# Antibody Fv design against flagella cluster protein

Target, flagella cluster protein: METLGDGDGPIDVHDYRHGLKLLKETRETSHWANKRGYACPACGKPFEQLFISEKTDNTFTPSSVTPFCIRHEPDRILMFRH

Starting heavy (HC) and light (LC) chains, each numbered sequentially: VH: EVQLLESGGGLVQPGGSLRLSCAASGFTFSNYVMAWVRQAPGKGLEWVSLLISPVNITYYADSVKGRFTISRDNSKNTLFLQMNRLRVEDTAVYFCVRVDFYAGNAFDLWGRGTLVTVSS VL: DIQMTQSPSTLSASVGDRVTMTCRASQTVSDYFAWYQQKPGKAPKLLIYQASSLQSGIPSRFSGSGSGTEFTLTISSLQPDDVATYYCQQIYQGFTFGLGTKVEIK

Predicted starting complex, target first:
Amino acid sequence: METLGDGDGPIDVHDYRHGLKLLKETRETSHWANKRGYACPACGKPFEQLFISEKTDNTFTPSSVTPFCIRHEPDRILMFRH
Amino acid sequence: EVQLLESGGGLVQPGGSLRLSCAASGFTFSNYVMAWVRQAPGKGLEWVSLLISPVNITYYADSVKGRFTISRDNSKNTLFLQMNRLRVEDTAVYFCVRVDFYAGNAFDLWGRGTLVTVSS
Amino acid sequence: DIQMTQSPSTLSASVGDRVTMTCRASQTVSDYFAWYQQKPGKAPKLLIYQASSLQSGIPSRFSGSGSGTEFTLTISSLQPDDVATYYCQQIYQGFTFGLGTKVEIK
Repeated sequence: METLGDGDGPIDVHDYRHGLKLLKETRETSHWANKRGYACPACGKPFEQLFISEKTDNTFTPSSVTPFCIRHEPDRILMFRH
Repeated sequence: EVQLLESGGGLVQPGGSLRLSCAASGFTFSNYVMAWVRQAPGKGLEWVSLLISPVNITYYADSVKGRFTISRDNSKNTLFLQMNRLRVEDTAVYFCVRVDFYAGNAFDLWGRGTLVTVSS
Repeated sequence: DIQMTQSPSTLSASVGDRVTMTCRASQTVSDYFAWYQQKPGKAPKLLIYQASSLQSGIPSRFSGSGSGTEFTLTISSLQPDDVATYYCQQIYQGFTFGLGTKVEIK
């Protein structure tokens, strides 16, 4: 099972576009579906969706709370929803 | 000494409002996911709300959605719960909790709780 | 919603006994599951996370097992300090707690 990212450096989602489907994008955010079953770099388990945000204040209302992992990068956060 | 300390509980009439506060100390508050859990007298535990930091994504249990608002002030290391249109069934001890996503999102630190009583 | 059923509701045992309590989820929660201890008048305390991992500072007589829908908390040798109510929690979809198992000394 391939892990998203190659260590502690920033994740370049362009390297994984063949297995990630862009669901929604704004100027500062993007939502991706994990089609290939990449493993989460934080916990090693497959994730369902990836949310990437450069904003300091985000609001969205998913239908339910699922398990998540958060990765902080210098100018953005990545939230892996499992 | 890592701790959470809730305040702002009290007696309020149905339809009223209260604002709970939770003072955090001994850890980097801005990096942690925080939540509220409540326990009615003699009853079990019920999750109320979750705030994912640093991006301030919020979640609410269906029983409180639209009436309660979770927020935080990182400069004061304080978590808040604004409770509006209170009902008798909201009577409970309210616990401030820290969520540890390295522990599978378990609630690894709990405050002592503050009692909210909603009664005529 | 995922329902969490704990059994037994009350468990009485002697000091030194091996004590086992169970929690059943109405659908799979994988290992997104935790156990908490709550003494009267106190806040809950995390015992076990990810179904089987012991939280730092918790005595090694506590252990958790299971995955999916069936989970067990075991106290290998019951001590007077273990008198409490124990709650399970699923973390797979929302945060649902069981109703608790109250542990008493005979």

All structures and binding effects here are computed, and none has been tested experimentally.

## 1. HC Ile57→Ala + LC Asp31→Ala + LC Tyr92→Val

HC Ile57 rests against target Phe51, Phe60 and Met79. LC Asp31 forms a salt bridge with target Lys45, and LC Tyr92 grazes the target's Val65–Pro67 loop.

This mutant's predicted affinity sinks far below that of the starting design. No reliable binding pose emerges, perhaps because the alanines give up both hydrophobic packing and a charge pair.

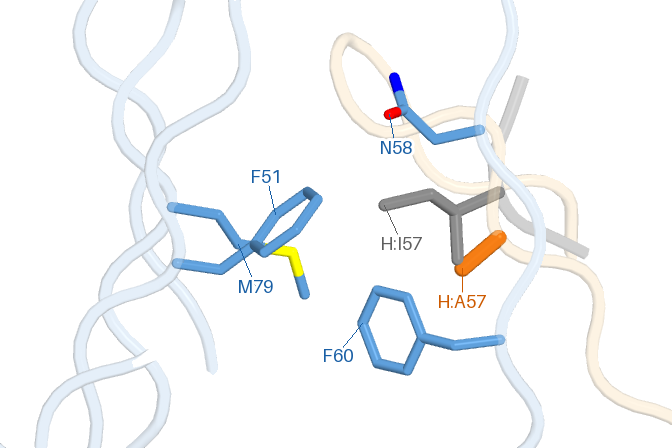
HC Ile57→Ala overlaid on the earlier pose near target Phe51, Phe60 and Met79, with the old side chain gray, the new one orange and the target blue. These views use one predicted model apiece and draw its polar contacts as dashes; only those that persist from model to model count as bonds in the text.

## 2. HC Phe101→Ser + LC Ile91→Val

HC Phe101 lies against target Phe68 and Ile70, while LC Ile91 brushes target Pro67.

The predicted call is enhanced binding, making this the best design so far. Ser101 keeps the Ile70 contact and adds a backbone-to-backbone hydrogen bond to it, while Val91 remains peripheral. Removing the ring may let the HC loop approach the target strand.

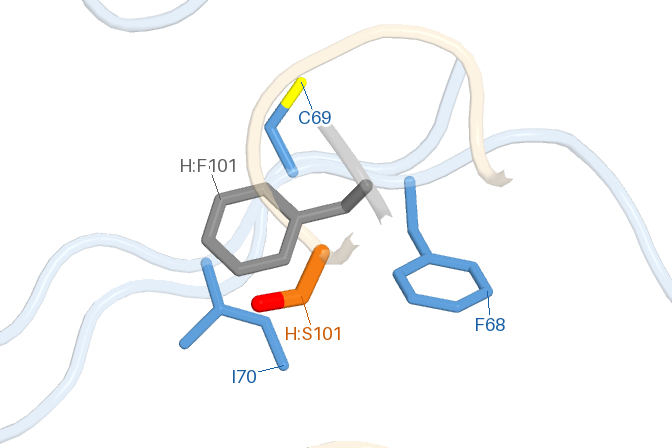
HC Phe101→Ser beside target Phe68, Cys69 and Ile70.

## 3. HC Tyr32→Ser + HC Tyr59→Val + LC Phe95→Tyr

HC Tyr32 has no lasting target contact. HC Tyr59 covers target Pro62, Ser64 and Val65, and LC Phe95 also meets Val65.

These mutations tighten the modeled hold, and the mutant becomes the best design so far. Ser32 stays clear of the target, Val59 retains Pro62 and Val65, and Tyr95 retains Val65. HC Leu50 now reaches Val65 too, while HC Asn56 leaves target Asp57. Closer packing around Val65 may explain the gain.

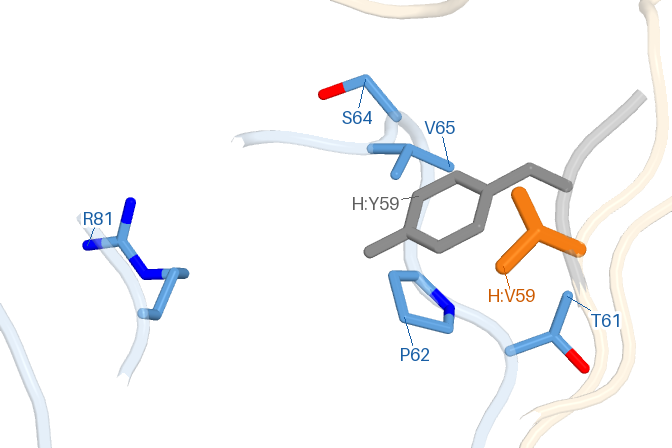
HC Tyr59→Val beside target Pro62, Ser64 and Val65.

## 4. HC Val33→Tyr + HC Val55→Trp + HC Tyr102→Phe

HC Val33 contacts target Phe68. HC Val55 nestles against target Phe51 and Ile77 and shares a backbone hydrogen bond with target Asn58. HC Tyr102 skims target Ala42, Cys43, Cys69 and Ile70.

Predicted affinity falls far below the best design so far, and the complex cannot be modeled convincingly. Large rings may not fit where the two valines sit.

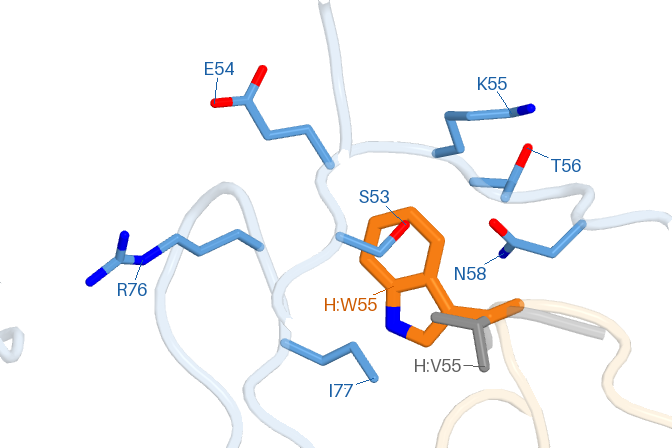
HC Val55→Trp overlaid on the earlier pose near target Lys55, Asn58 and Ile77.

## 5. HC Asn105→Val + LC Asp31→Glu

HC Asn105 leans on target Phe68 and hydrogen-bonds to its backbone. LC Asp31 pairs with target Lys45.

The prediction is sharply reduced binding. Val105, lacking a polar side chain, only grazes Phe68, and Glu31 loses the salt bridge despite keeping its charge. HC Ser101 picks up Phe68, but HC Leu50 loses Val65 and HC Val55 loses Phe51 and its Asn58 bond. Both polar contacts probably need precise geometry.

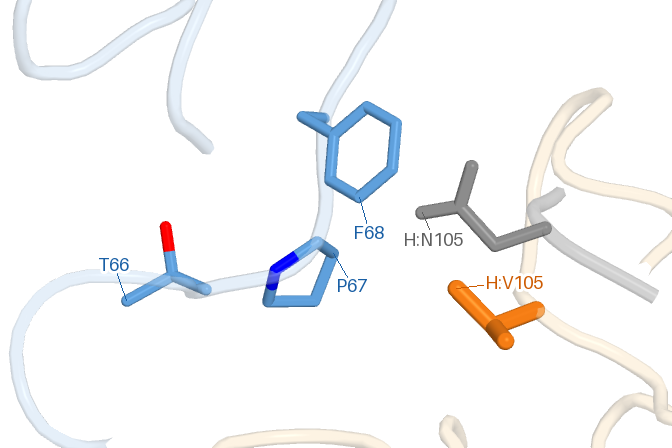
HC Asn105→Val beside target Thr66, Pro67 and Phe68.

## 6. HC Ser101→Phe + LC Val91→Ile + LC Gln93→Ser

HC Ser101 has its backbone bond to target Ile70. LC Val91 and Gln93 lightly touch target Pro67 and Val65, respectively.

The modeled hold is looser than in the best design so far. Phe101 contacts target Cys69 and Ile70 without the backbone bond, and both LC contacts stay marginal. This echoes mutant 2 and suggests the bond is worth more than the ring.

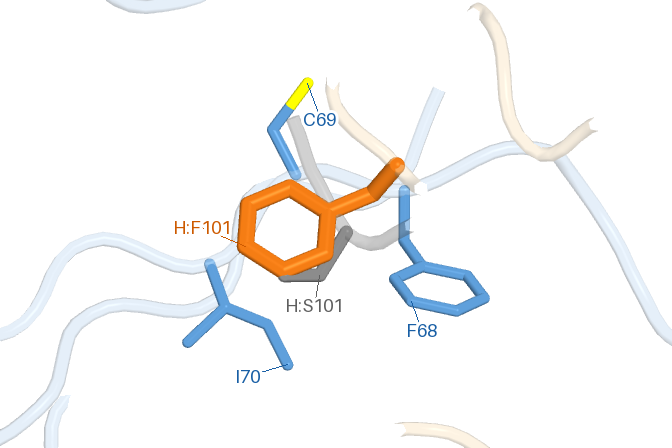
HC Ser101→Phe beside target Phe68, Cys69 and Ile70.

## 7. HC Ile57→Val + LC Tyr95→Asp

HC Ile57 sits among target Phe60, Pro62 and Met79, and LC Tyr95 lies against target Val65.

Affinity probably drops far below the best design so far, with no dependable pose. Aspartate puts a charge beside nonpolar Val65, and valine may underfill the Ile57 site. Either could be responsible.

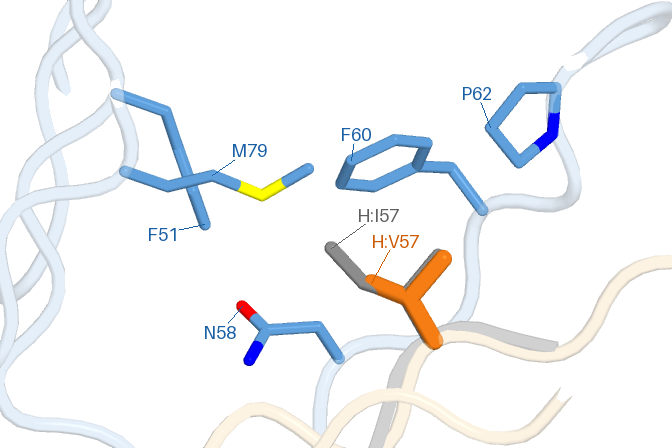
HC Ile57→Val overlaid on the earlier pose near target Phe60, Pro62 and Met79.

## 8. LC Tyr32→Arg + LC Val91→Gly + LC Tyr95→Ile

LC Tyr32 rests on target Pro67, which LC Val91 just reaches. LC Tyr95 contacts target Val65.

The predicted call is much weaker binding, and the pose is uncertain. Two rings that cover the target loop are gone, and Arg32 may be repelled by nearby target Lys45.

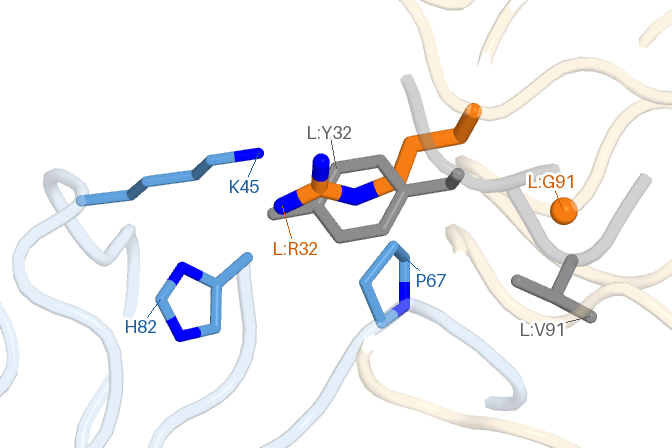
LC Tyr32→Arg + LC Val91→Gly near target Lys45 and Pro67.

## 9. LC Val91→Gly + LC Tyr92→Gly + LC Gly94→Ala

LC Val91 and Tyr92 skirt the target's Val65–Pro67 loop, and LC Gly94 bonds backbone to backbone with Val65.

This combination leaves the modeled hold far looser. The glycines remain marginal, and the Ala94 backbone bonds to target Thr66 instead. HC Leu50, Pro54 and Val55 lose target Val65, Ile77 and Phe51, respectively, while HC Ile52, Val55 and Asn56 gain target Ile70, Lys55 and Asp57. Adjacent glycines may make the LC loop too flexible to position the target.

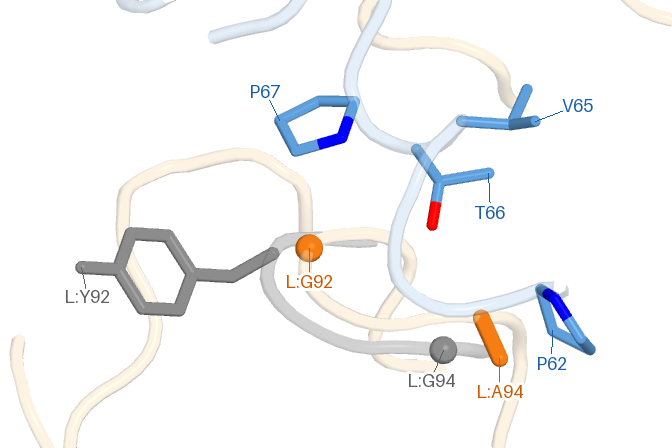
LC Tyr92→Gly + LC Gly94→Ala beside target Val65, Thr66 and Pro67.

## 10. HC Val59→Tyr + HC Ser101→Phe + HC Asn105→Ala

HC Val59 contacts target Pro62 and Val65. HC Ser101 and Asn105 hydrogen-bond to the backbone of target Ile70 and Phe68, respectively.

Predicted affinity lands far below the best design so far, without a credible pose. Tyr59 and Phe101 both dock in the starting design, so suspicion falls on removing the Asn105 amide, perhaps compounded by losing the Ile70 bond.

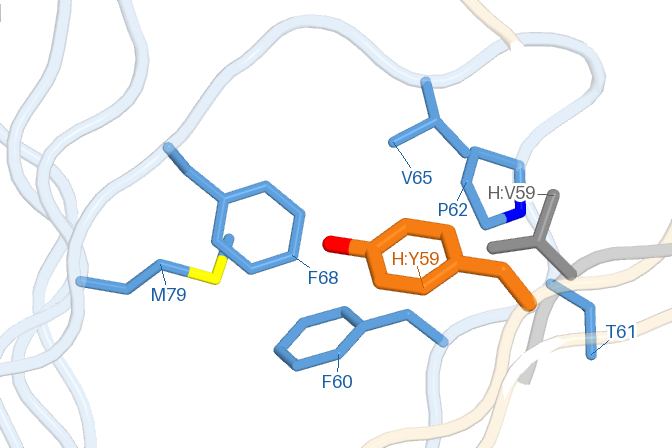
HC Val59→Tyr near target Phe60, Pro62 and Val65.

## 11. HC Ile52→Glu + HC Ser101→Gly + LC Tyr32→Leu

HC Ile52 lies against target Phe68 and Met79, HC Ser101 bonds to target Ile70, and LC Tyr32 covers target Pro67.

Binding is predicted to weaken greatly, and no trustworthy pose results. Burying glutamate in a hydrophobic patch is a likely cost, though the other mutations may contribute.

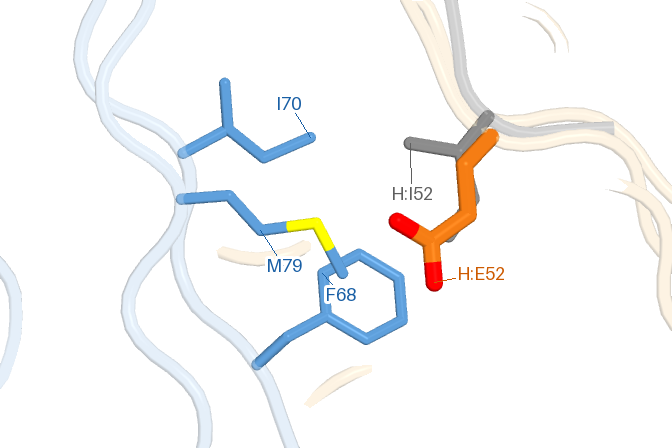
HC Ile52→Glu overlaid on the earlier pose near target Phe68, Ile70 and Met79.

## 12. HC Val59→Leu + LC Asp31→Ser

HC Val59 touches target Pro62 and Val65, while LC Asp31 pairs with target Lys45.

The computed hold becomes much looser, with no settled pose. Position 59 accommodates both valine and tyrosine, so losing the salt bridge is the likelier cause, although leucine's shape could also matter.

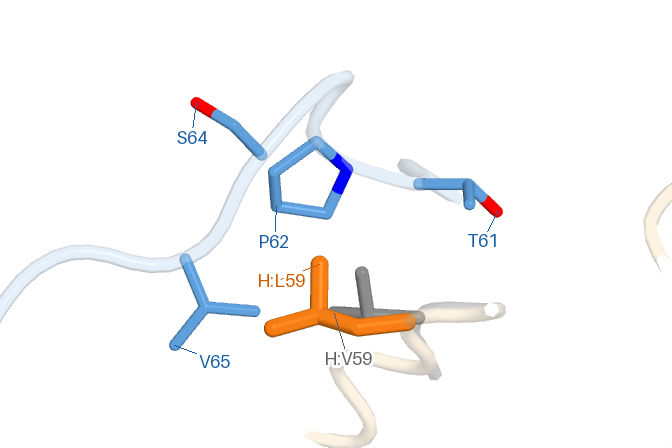
HC Val59→Leu overlaid on the earlier pose near target Pro62, Ser64 and Val65.

## 13. HC Tyr102→Arg + LC Tyr92→Asn + LC Gly94→Ser

HC Tyr102 skims target Ala42, Cys43, Cys69 and Ile70. LC Tyr92 grazes the target's Val65–Pro67 loop, and LC Gly94 shares a backbone bond with Val65.

Predicted affinity rises, giving a new best design so far. Ser94 keeps that bond and adds another to the Val65 backbone through its hydroxyl. Asn92 and Arg102 remain peripheral, the arginine also brushing target Arg71. The extra bond is a plausible source of the gain.

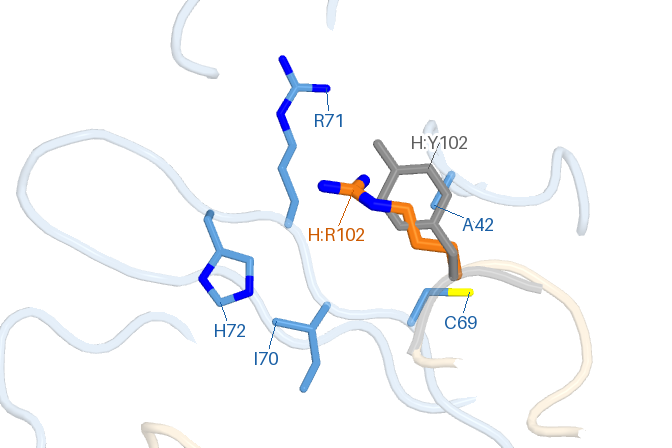
HC Tyr102→Arg near target Ala42, Cys69, Ile70 and Arg71.

## 14. HC Val33→Leu + HC Leu50→Ser

HC Val33 meets target Phe68, and HC Leu50 meets target Val65.

The predicted call is greatly reduced binding. Leu33 still contacts Phe68, but Ser50 loses Val65, and HC Ser101 loses both its packing and its bond with Ile70. Serine probably leaves a gap, while the larger leucine may push the target strand away.

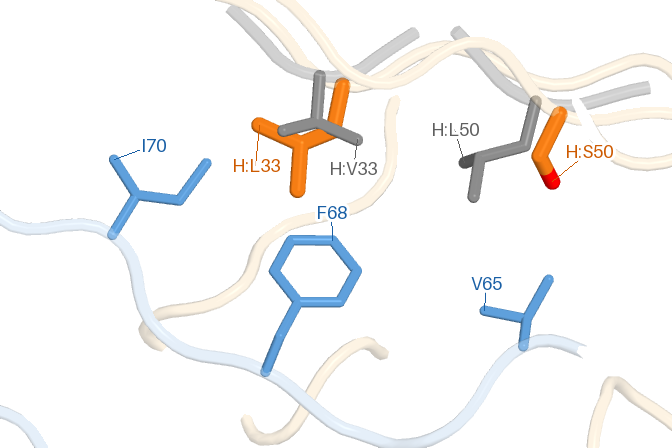
HC Val33→Leu + HC Leu50→Ser beside target Val65, Phe68 and Ile70.

## 15. HC Ser32→Gly + HC Ser101→Tyr + LC Asn92→Phe

HC Ser32 makes no lasting target contact, HC Ser101 bonds to target Ile70, and LC Asn92 skirts the target's Val65–Pro67 loop.

The modeled hold is far looser than in the best design so far, and the pose shifts. Gly32 stays clear. Tyr101 spreads over target Phe68–Ile70 and bonds to the Ile70 backbone, but the backbone-to-backbone pairing is gone. Phe92 settles on Pro67. HC Asn31, Trp47 and Leu50 gain target His72, Pro62 and Phe68, respectively, while target Val65, Ile77 and Phe51 lose their contacts with HC Leu50, Pro54 and Val55. The new rings probably pack at the expense of the overall fit.

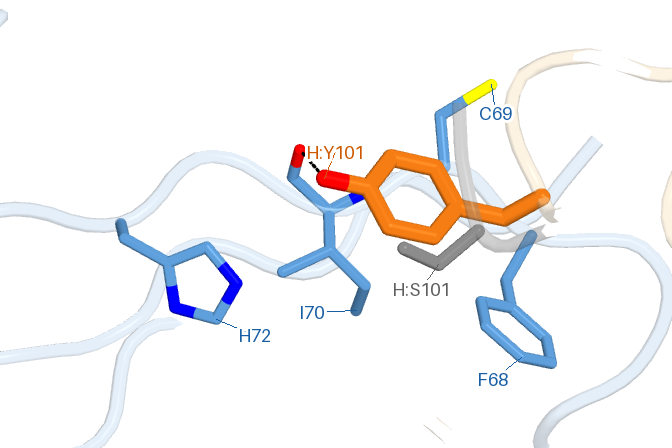
HC Ser101→Tyr beside target Phe68, Cys69, Ile70 and His72.

## Final design

The best design overall is mutant 13, which also carries the mutations of mutants 2 and 3. It has a confidently modeled interface and is predicted to bind far better than the starting design.

Final sequences: VH: EVQLLESGGGLVQPGGSLRLSCAASGFTFSNSVMAWVRQAPGKGLEWVSLLISPVNITVYADSVKGRFTISRDNSKNTLFLQMNRLRVEDTAVYFCVRVDSRAGNAFDLWGRGTLVTVSS VL: DIQMTQSPSTLSASVGDRVTMTCRASQTVSDYFAWYQQKPGKAPKLLIYQASSLQSGIPSRFSGSGSGTEFTLTISSLQPDDVATYYCQQVNQSYTFGLGTKVEIK

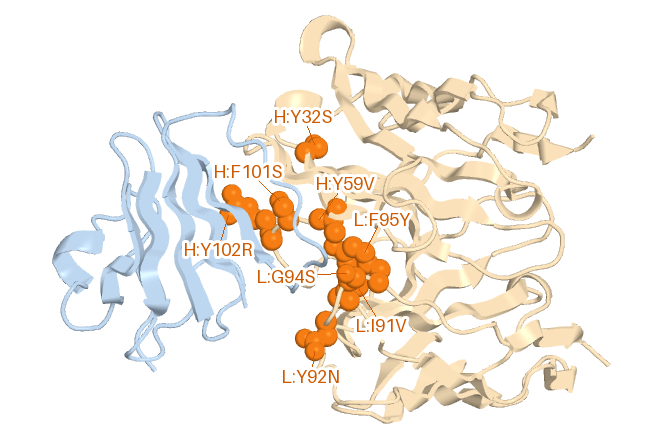
The final complex, with the target pale blue, the binder pale orange and side chains that differ from the start as orange spheres.

## What the target wants

No mutation is tested alone, so these preferences are inferences. The predictions favor aliphatic side chains on the target's hydrophobic surface: HC Val33 and Ile52 on Phe68, Val55 on Phe51 and Ile77, and Ile57 on Phe60, Pro62 and Met79. Target Val65 suits a surround of HC Leu50, HC Val59 and an aromatic at LC 95, while target Pro67 suits LC Tyr32.

They also favor short polar side chains where the target's backbone is exposed: HC Ser101 at Ile70, HC Asn105 at Phe68 and LC Ser94 at Val65. Target Lys45 appears to want aspartate specifically at LC 31, since every mutant replacing it fares much worse.

The predictions disfavor rings at HC 101, extra bulk at HC 33 and 55, shorter side chains at HC 50 and 57, charges at HC 52 and LC 95, and glycine at LC 91.